The target is a Fido domain-containing protein from Chloroflexales.

Target sequence: MTNHITLGDLVDIRDRIAVDDPWRFEIVNPSGLLSALTTPFQSAFGQESFPSLADKAAALVFLLIANHPFRDGNKRIAGEAMRLFLSRNGLALQATSEDLDALTRLATTTHDPRDHVLTTWIMQHTMTAPPGAPAVL

Starting nanobody binder (each chain numbered sequentially): QVQLQESGGGLVQAGGSLRLSCKASGITFSLDIRTWYRQAPGKERELVALIANDGSNATVDSVKGRFTISRDNVQNTVYLEMNNLKPEDTAVYYCNALYWRQADDYWGQGTQVTVSS

Here is the predicted structure of the unmutated complex.
Amino acid sequence: MTNHITLGDLVDIRDRIAVDDPWRFEIVNPSGLLSALTTPFQSAFGQESFPSLADKAAALVFLLIANHPFRDGNKRIAGEAMRLFLSRNGLALQATSEDLDALTRLATTTHDPRDHVLTTWIMQHTMTAPPGAPAVL
Amino acid sequence: QVQLQESGGGLVQAGGSLRLSCKASGITFSLDIRTWYRQAPGKERELVALIANDGSNATVDSVKGRFTISRDNVQNTVYLEMNNLKPEDTAVYYCNALYWRQADDYWGQGTQVTVSS
């Protein structure tokens, strides 16, 4: 069973990133926020739109950046949301700050998260979490 | 201590309407985001709609055009206006509230909506 990212998770990430300016990080595209939270886990005709965990993470990152749900910080929120999603599902992201910058540049030039560019990057920077480690924050 | 209380659920025939309410009490500051979720028998809880503090809002595609979320900040109440109800809308509906800079969210106890054919 896939453990999803919730609205509360995104709000918690936003609040950790914020620099005491709540207006700067307010929700400006609620429809885009809902799309980012729901689309990675959708199925059509009995088939998941994003089958693997890496595919789901790619969709999450892409939509958070492309839909621009917050006034500011969407790239940082997307990176942290991806890290949390992977961790919650038994995977560990192995990426430097420079690696995450590269991912966000790929996401801004990607037109379709199904084209495997983001998925491949995520697979290359992800490993199985150590045995016995909790899959939570 | 924040407490959320849902009301307005019930039994309605397909094509009918209901208005759910979620009143918040114990608040000394504004809630950041208010949300409606629903859980049908045998299914996971799913997001239905959200509304931000300034009134901007959205609904999921499956209810778009049929459900409307709104809020009254004076009464600390959030509404879910449900029109053209379908049997697949049958679920327990929960309201949820999040605070700016708080990790914890708050949940109501839920209100049953049953849509008959």

All structures and binding effects described here are computed, not measured.

## Candidate 1: L50W/L98E

Introducing L50W/L98E into the binder sharply decreases its predicted affinity. In the starting design, Leu50 in CDR2 rests against target Leu7 and Leu34, while Leu98 in CDR3 covers target Leu7, Gly8 and Val11. The variant cannot be placed reliably, but tryptophan may crowd one nonpolar patch while glutamate brings charge to the other. The starting design remains the baseline, the best design so far.

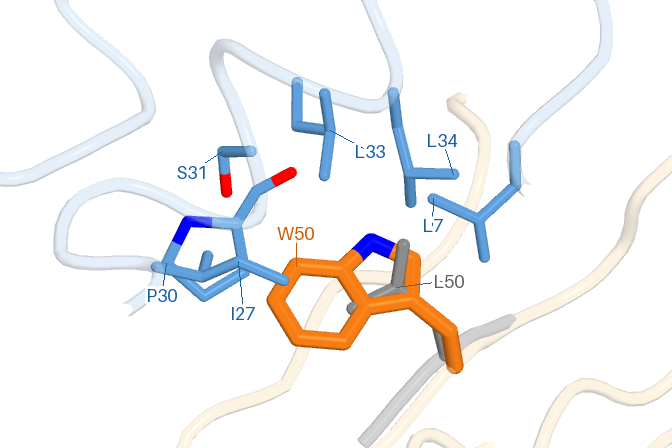
L50W, overlaid on the baseline pose near target Leu7, Leu33 and Leu34, with the old side chain gray, the new one orange and target residues blue. The close-ups each come from a single predicted structure, whose polar contacts are dashed; the text goes by what most predictions agree on, which may be fewer bonds.

## Candidate 2: L98P/R101Q

With L98P/R101Q in place, the binder is predicted to underperform the baseline by a wide margin, and its position is uncertain. Binder Arg101 in CDR3 normally forms a backbone hydrogen bond to target Asp15 and a salt bridge with target Asp20. Glutamine cannot supply that charge, and proline may distort the loop at position 98. Their effects cannot be separated.

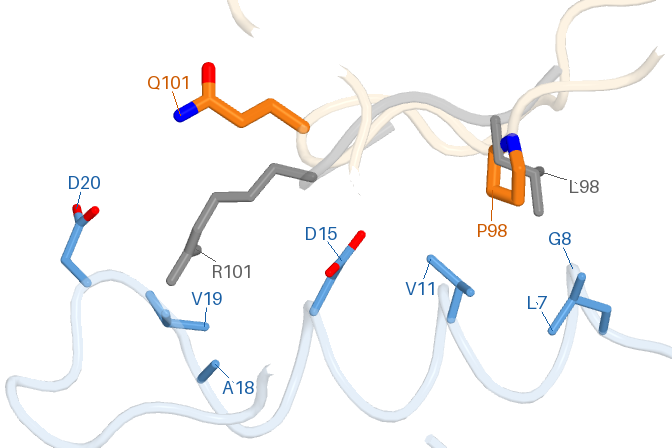
L98P/R101Q with target Leu7, Val11, Asp15 and Asp20.

## Candidate 3: T35A/L50S/S56T

T35A/L50S/S56T renders the binder far less potent in the prediction, with no dependable binding geometry. Binder Thr35 only grazes target Leu7, as binder Ser56 does target Ile27 and Pro30. The likelier liability is Ser50, which is too small and polar to replace leucine against the target's leucines.

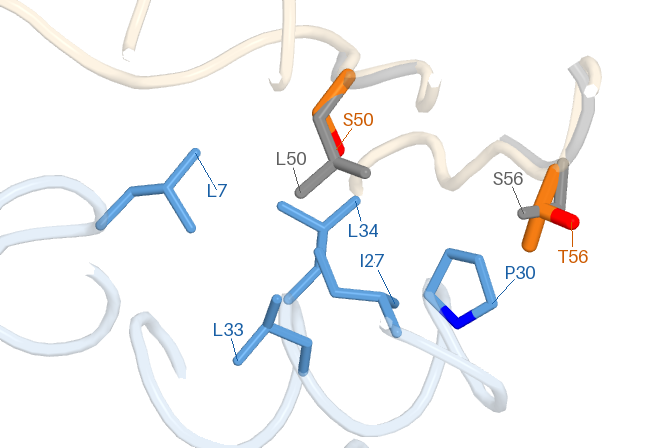
L50S/S56T, overlaid on the baseline pose near target Leu7, Ile27, Pro30 and Leu34.

## Candidate 4: D32E/L50F

In the D32E/L50F variant, the binder's modelled hold on the target is weaker. Binder position 32 in CDR1 makes no lasting contact as either acid. Phe50 retains target Leu7 and Leu34 and also reaches Pro30 and Leu33. This wider coverage does not explain the decline, although the rigid ring may fit less comfortably than leucine.

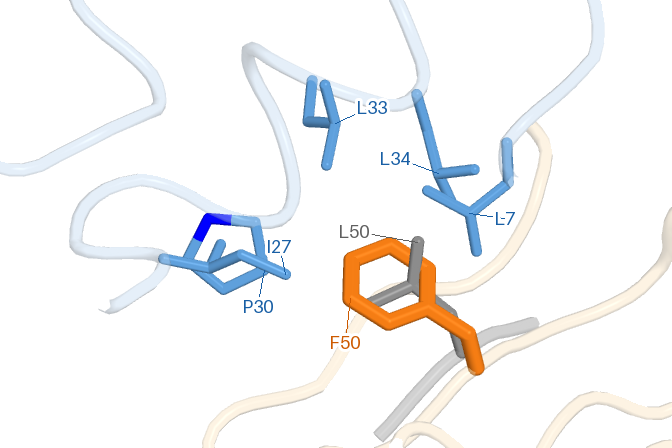
L50F with target Leu7, Pro30, Leu33 and Leu34.

## Candidate 5: D32Y/L50V/L98S

Relative to the baseline, D32Y/L50V/L98S greatly lowers predicted affinity and leaves the complex ill defined. Tyrosine replaces a binder aspartate with no regular target partner. The other mutations shorten both leucines that meet target Leu7 and make one polar, which plausibly erodes the hydrophobic center of the interface.

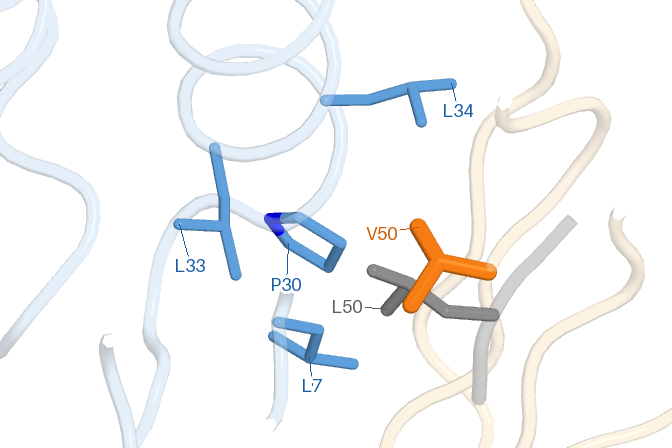
L50V with target Leu7, Pro30, Leu33 and Leu34.

## Candidate 6: I33V/L98F

Predicted affinity for I33V/L98F is severely compromised, and no reliable pose emerges. Binder Ile33 in CDR1 lies against target Leu7 and Ile27, and valine offers less reach. Phenylalanine at position 98 may be too bulky for the helical surface around target Gly8. Keeping both positions hydrophobic appears insufficient.

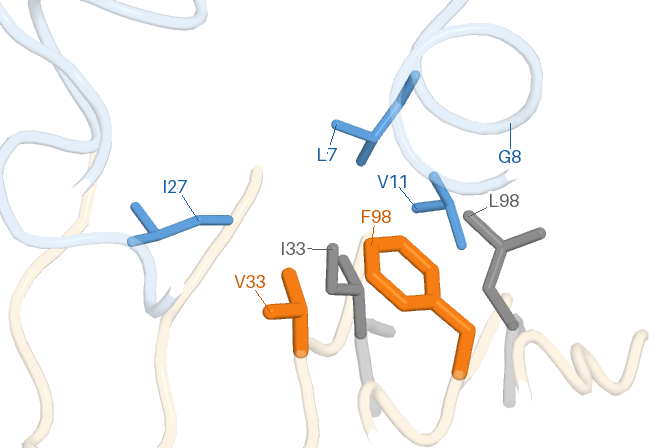
I33V/L98F with target Leu7, Gly8, Val11 and Ile27.

## Candidate 7: I33T/R101L

Introducing I33T/R101L causes a large drop in predicted affinity. The binder's placement is unresolved, so the cause can only be inferred. Thr33 brings a hydroxyl group to a site facing target Leu7 and Ile27, while Leu101 puts a nonpolar side chain near target Asp15 and Asp20.

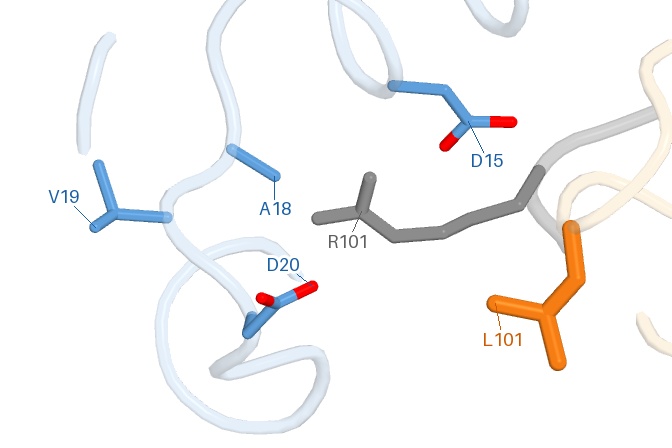
R101L, overlaid on the baseline pose near target Asp15, Ala18 and Asp20.

## Candidate 8: I33L/L50I/L98I

With I33L/L50I/L98I in place, the binder underperforms the baseline in the prediction. Binder Leu33 preserves the contacts with target Leu7 and Ile27. Ile50, however, trades target Leu7 for Pro30 while keeping Leu34, and Ile98 retains only target Val11. Because these swaps conserve size and hydrophobicity, branching probably matters for covering target Leu7.

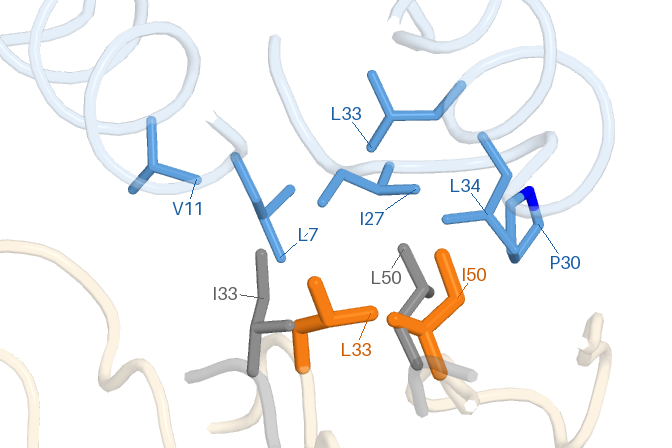
I33L/L50I with target Leu7, Ile27, Pro30 and Leu34.

## Candidate 9: W100S/D104G

W100S/D104G renders the binder more potent in the prediction and becomes the baseline. In CDR3, Trp100 lies across target Arg14, Asp15, Ala18 and Pro22, whereas Ser100 hydrogen-bonds to Arg14 and Asp15. Binder Leu50 also gains contact with target Leu33. A compact residue may suit this charged patch better than a large ring. Position 104 has no persistent contact before or after, but D104G could contribute through loop shape or charge.

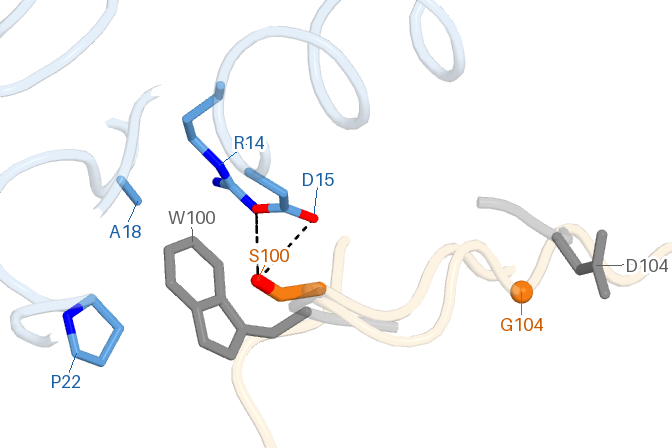
W100S/D104G with target Arg14, Asp15, Ala18 and Pro22.

## Candidate 10: N57T/L98V

In the N57T/L98V variant, the binder's predicted hold is much weaker. In CDR2, Asn57 brushes target Pro30, and Thr57 lightly touches Ser31 as well. Val98 keeps target Leu7, Gly8 and Val11, while binder Val60 and Arg101 gain target Leu34 and Pro22, respectively. These contacts do not account for the loss, and the baseline stands.

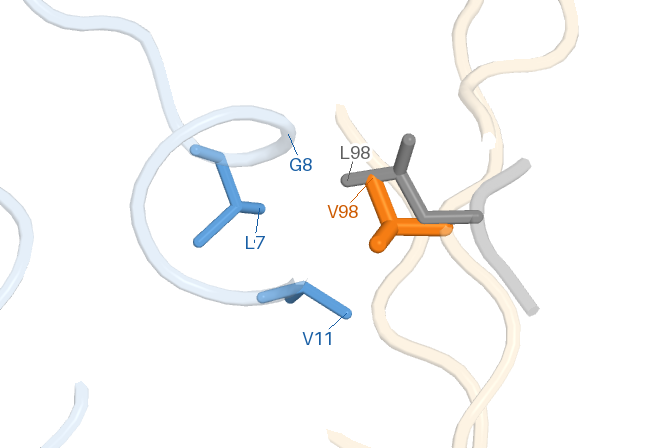
L98V with target Leu7, Gly8 and Val11.

## Candidate 11: A52T/Q102R

Against the baseline, A52T/Q102R raises predicted affinity, and both mutations carry forward. Neither original residue engages the target consistently. Thr52 in CDR2 now meets Ile27 in a target loop, and Arg102 in CDR3 skims target Asp15, although binder Leu50 loses target Leu33. Threonine may fill a small gap, and arginine may complement the nearby acidic residues; neither effect is isolated.

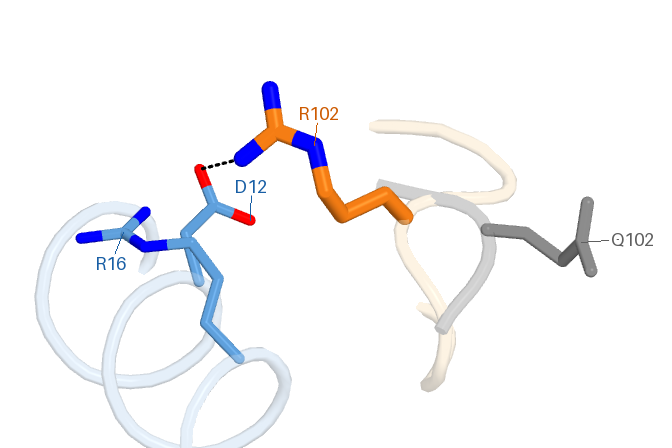
Q102R with target Asp12 and Arg16.

## Candidate 12: I33Y/A58W

For I33Y/A58W, predicted affinity is heavily compromised, with no trustworthy arrangement of the complex. In the baseline, binder Ile33 contacts target Ile27, and Ala58 in CDR2 sits against target Pro30, Ser31 and Leu34. Alanine's short side chain implies a close approach to this helix, so tryptophan probably clashes. Tyrosine may add further crowding.

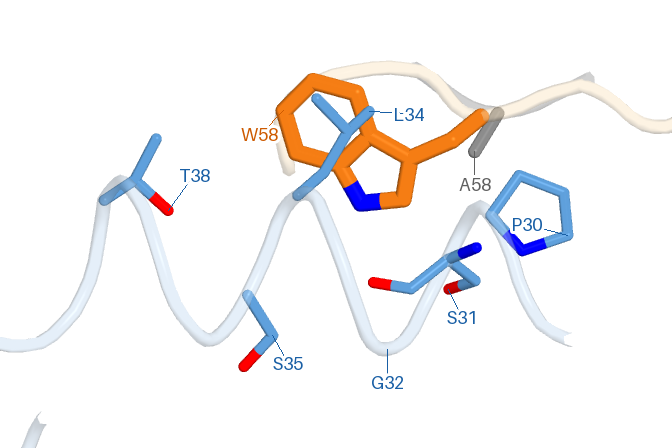
A58W, overlaid on the baseline pose near target Pro30, Ser31, Leu34 and Thr38.

## Candidate 13: A58M/R101Y

Introducing A58M/R101Y greatly decreases predicted affinity and again leaves the pose undetermined. Methionine, though flexible, may also exceed the space beside target Pro30, Ser31 and Leu34. Binder Arg101 now engages target Asp15 through its backbone, a bond tyrosine could in principle keep. Crowding at position 58 is therefore plausible but unproven.

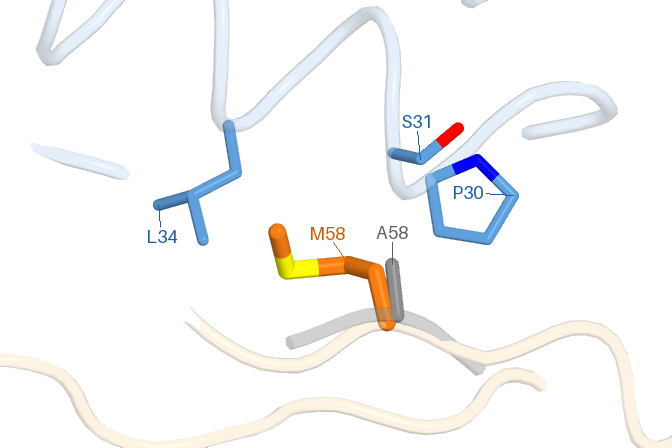
A58M with target Pro30, Ser31 and Leu34.

## Candidate 14: N53S/N57T/L98V

With N53S/N57T/L98V in place, the binder is predicted to fall far below the baseline. Binder position 53 stays clear of the target, and Thr57 only grazes target Pro30 and Ser31. Val98 adds target Val11 to Leu7 and Gly8, binder Leu47 gains target Leu37 and Thr38, and binder Val60 gains target Leu34. As in candidate 10, N57T/L98V accompanies a loss that the contacts leave unexplained.

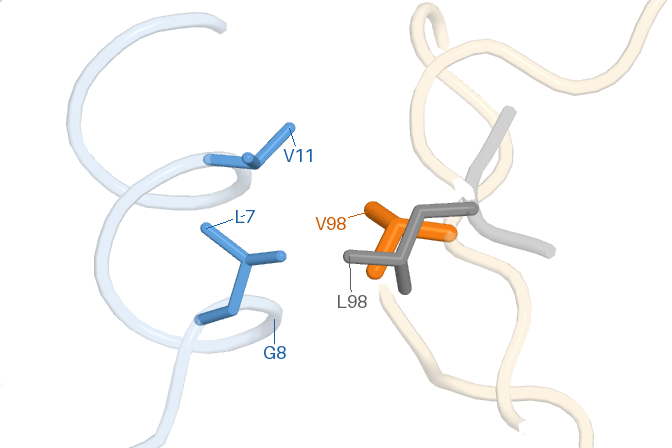
L98V with target Leu7, Gly8 and Val11.

## Candidate 15: L31N/S100P/D105N

L31N/S100P/D105N renders the binder more potent in the prediction, making it the new baseline. Binder Ser100, by now only loosely touching target Arg14 and Asp15, gives way to a proline that rests on target Val11. Proline may both add nonpolar contact and stiffen CDR3. Binder positions 31 and 105 have no stable contacts before or after, though indirect contributions remain possible.

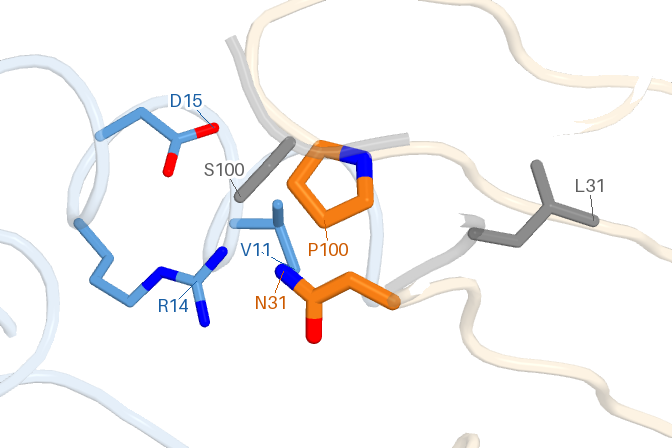
L31N/S100P with target Val11, Arg14 and Asp15.

## Candidate 16: L98Q/R101S

In the L98Q/R101S variant, the binder's computed hold is far weaker. Gln98 keeps target Val11 but gives up Leu7 and Gly8. Ser101 preserves the backbone bond to target Asp15 but loses Pro22. The baseline's contact between binder Pro100 and target Val11 disappears, as does its salt bridge from binder Arg102 to target Asp12. Binder Thr35 gains target Leu7, but binder Asp54 approaches the like-charged target Glu26. A polar residue at position 98 may unsettle the loop.

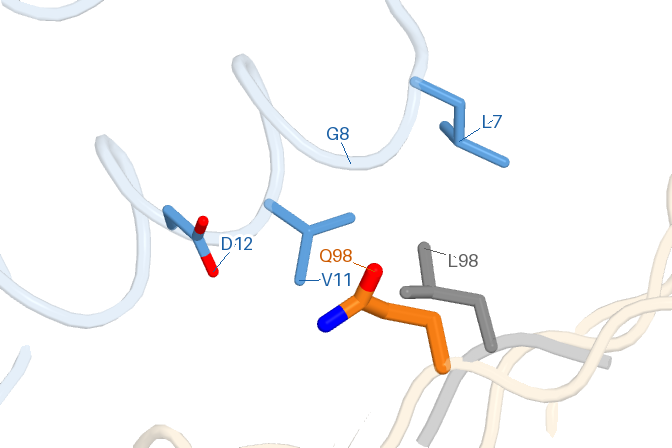
L98Q with target Leu7, Gly8, Val11 and Asp12.

## Candidate 17: L98V/Y99R/R101G

L98V/Y99R/R101G keeps predicted affinity near the baseline and is not carried forward. Val98 retains only target Leu7, while Arg99, unlike the tyrosine it replaces, brushes target Val11 and Asp15. Gly101 keeps the backbone bond to target Asp15 but loses Pro22, and binder Arg102 loses its salt bridge. New contacts from binder Ile33, Glu44 and Leu50 to target Phe25, Met1 and Leu33, respectively, may compensate. In this context, both Val98 and the loss of the Arg101 side chain are tolerated.

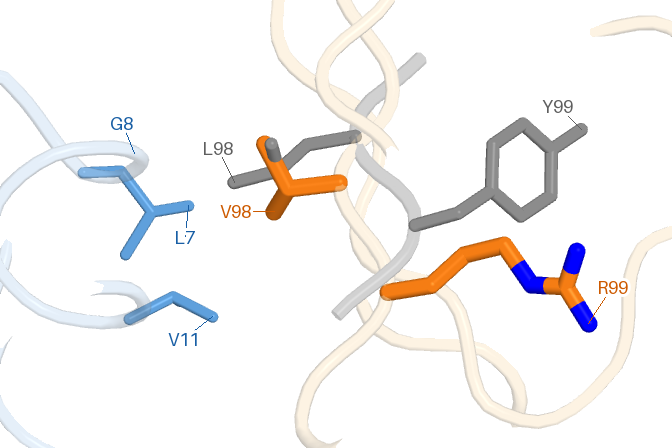
L98V/Y99R with target Leu7, Gly8 and Val11.

## Final design and interface requirements

The best design is candidate 15, which carries L31N/A52T/W100P/Q102R/D104G/D105N relative to the start. Its predicted affinity is far higher, and its interface is modelled with confidence.

Final sequence: QVQLQESGGGLVQAGGSLRLSCKASGITFSNDIRTWYRQAPGKERELVALITNDGSNATVDSVKGRFTISRDNVQNTVYLEMNNLKPEDTAVYYCNALYPRRAGNYWGQGTQVTVSS

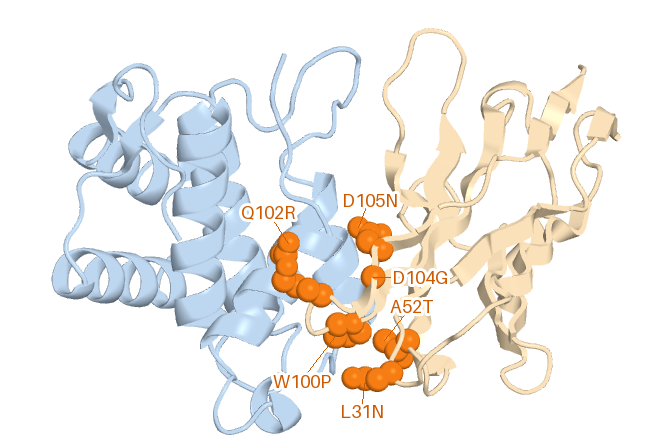
The final complex, with the target pale blue, the binder pale orange and side chains that differ from the start as orange spheres.

The predictions favor closely fitting aliphatic side chains over the target's hydrophobic helical surface. Binder Leu50 covers target Leu7 and Leu34, binder Leu98 covers target Leu7, Gly8 and Val11, and framework Leu47 meets target Leu34 and Leu37. Binder Ile33 and Thr52 flank target Ile27, and a small residue, alanine, suits position 58 beside target Pro30 and Ser31.

In CDR3, the predictions favor a compact serine or proline at position 100, with proline contacting target Val11. Position 101 supplies a backbone hydrogen bond to target Asp15, apparently without strictly requiring arginine. Binder Arg102 pairs with target Asp12, although it also lies near the like-charged target Arg16.

The predictions argue against replacing Leu50 or Ile33, placing polar or aromatic residues at position 98, enlarging Ala58, or combining N57T with L98V. Because every candidate carries several mutations, these preferences are inferred from combinations. Across them, additional contacts alone do not reliably signal stronger predicted binding.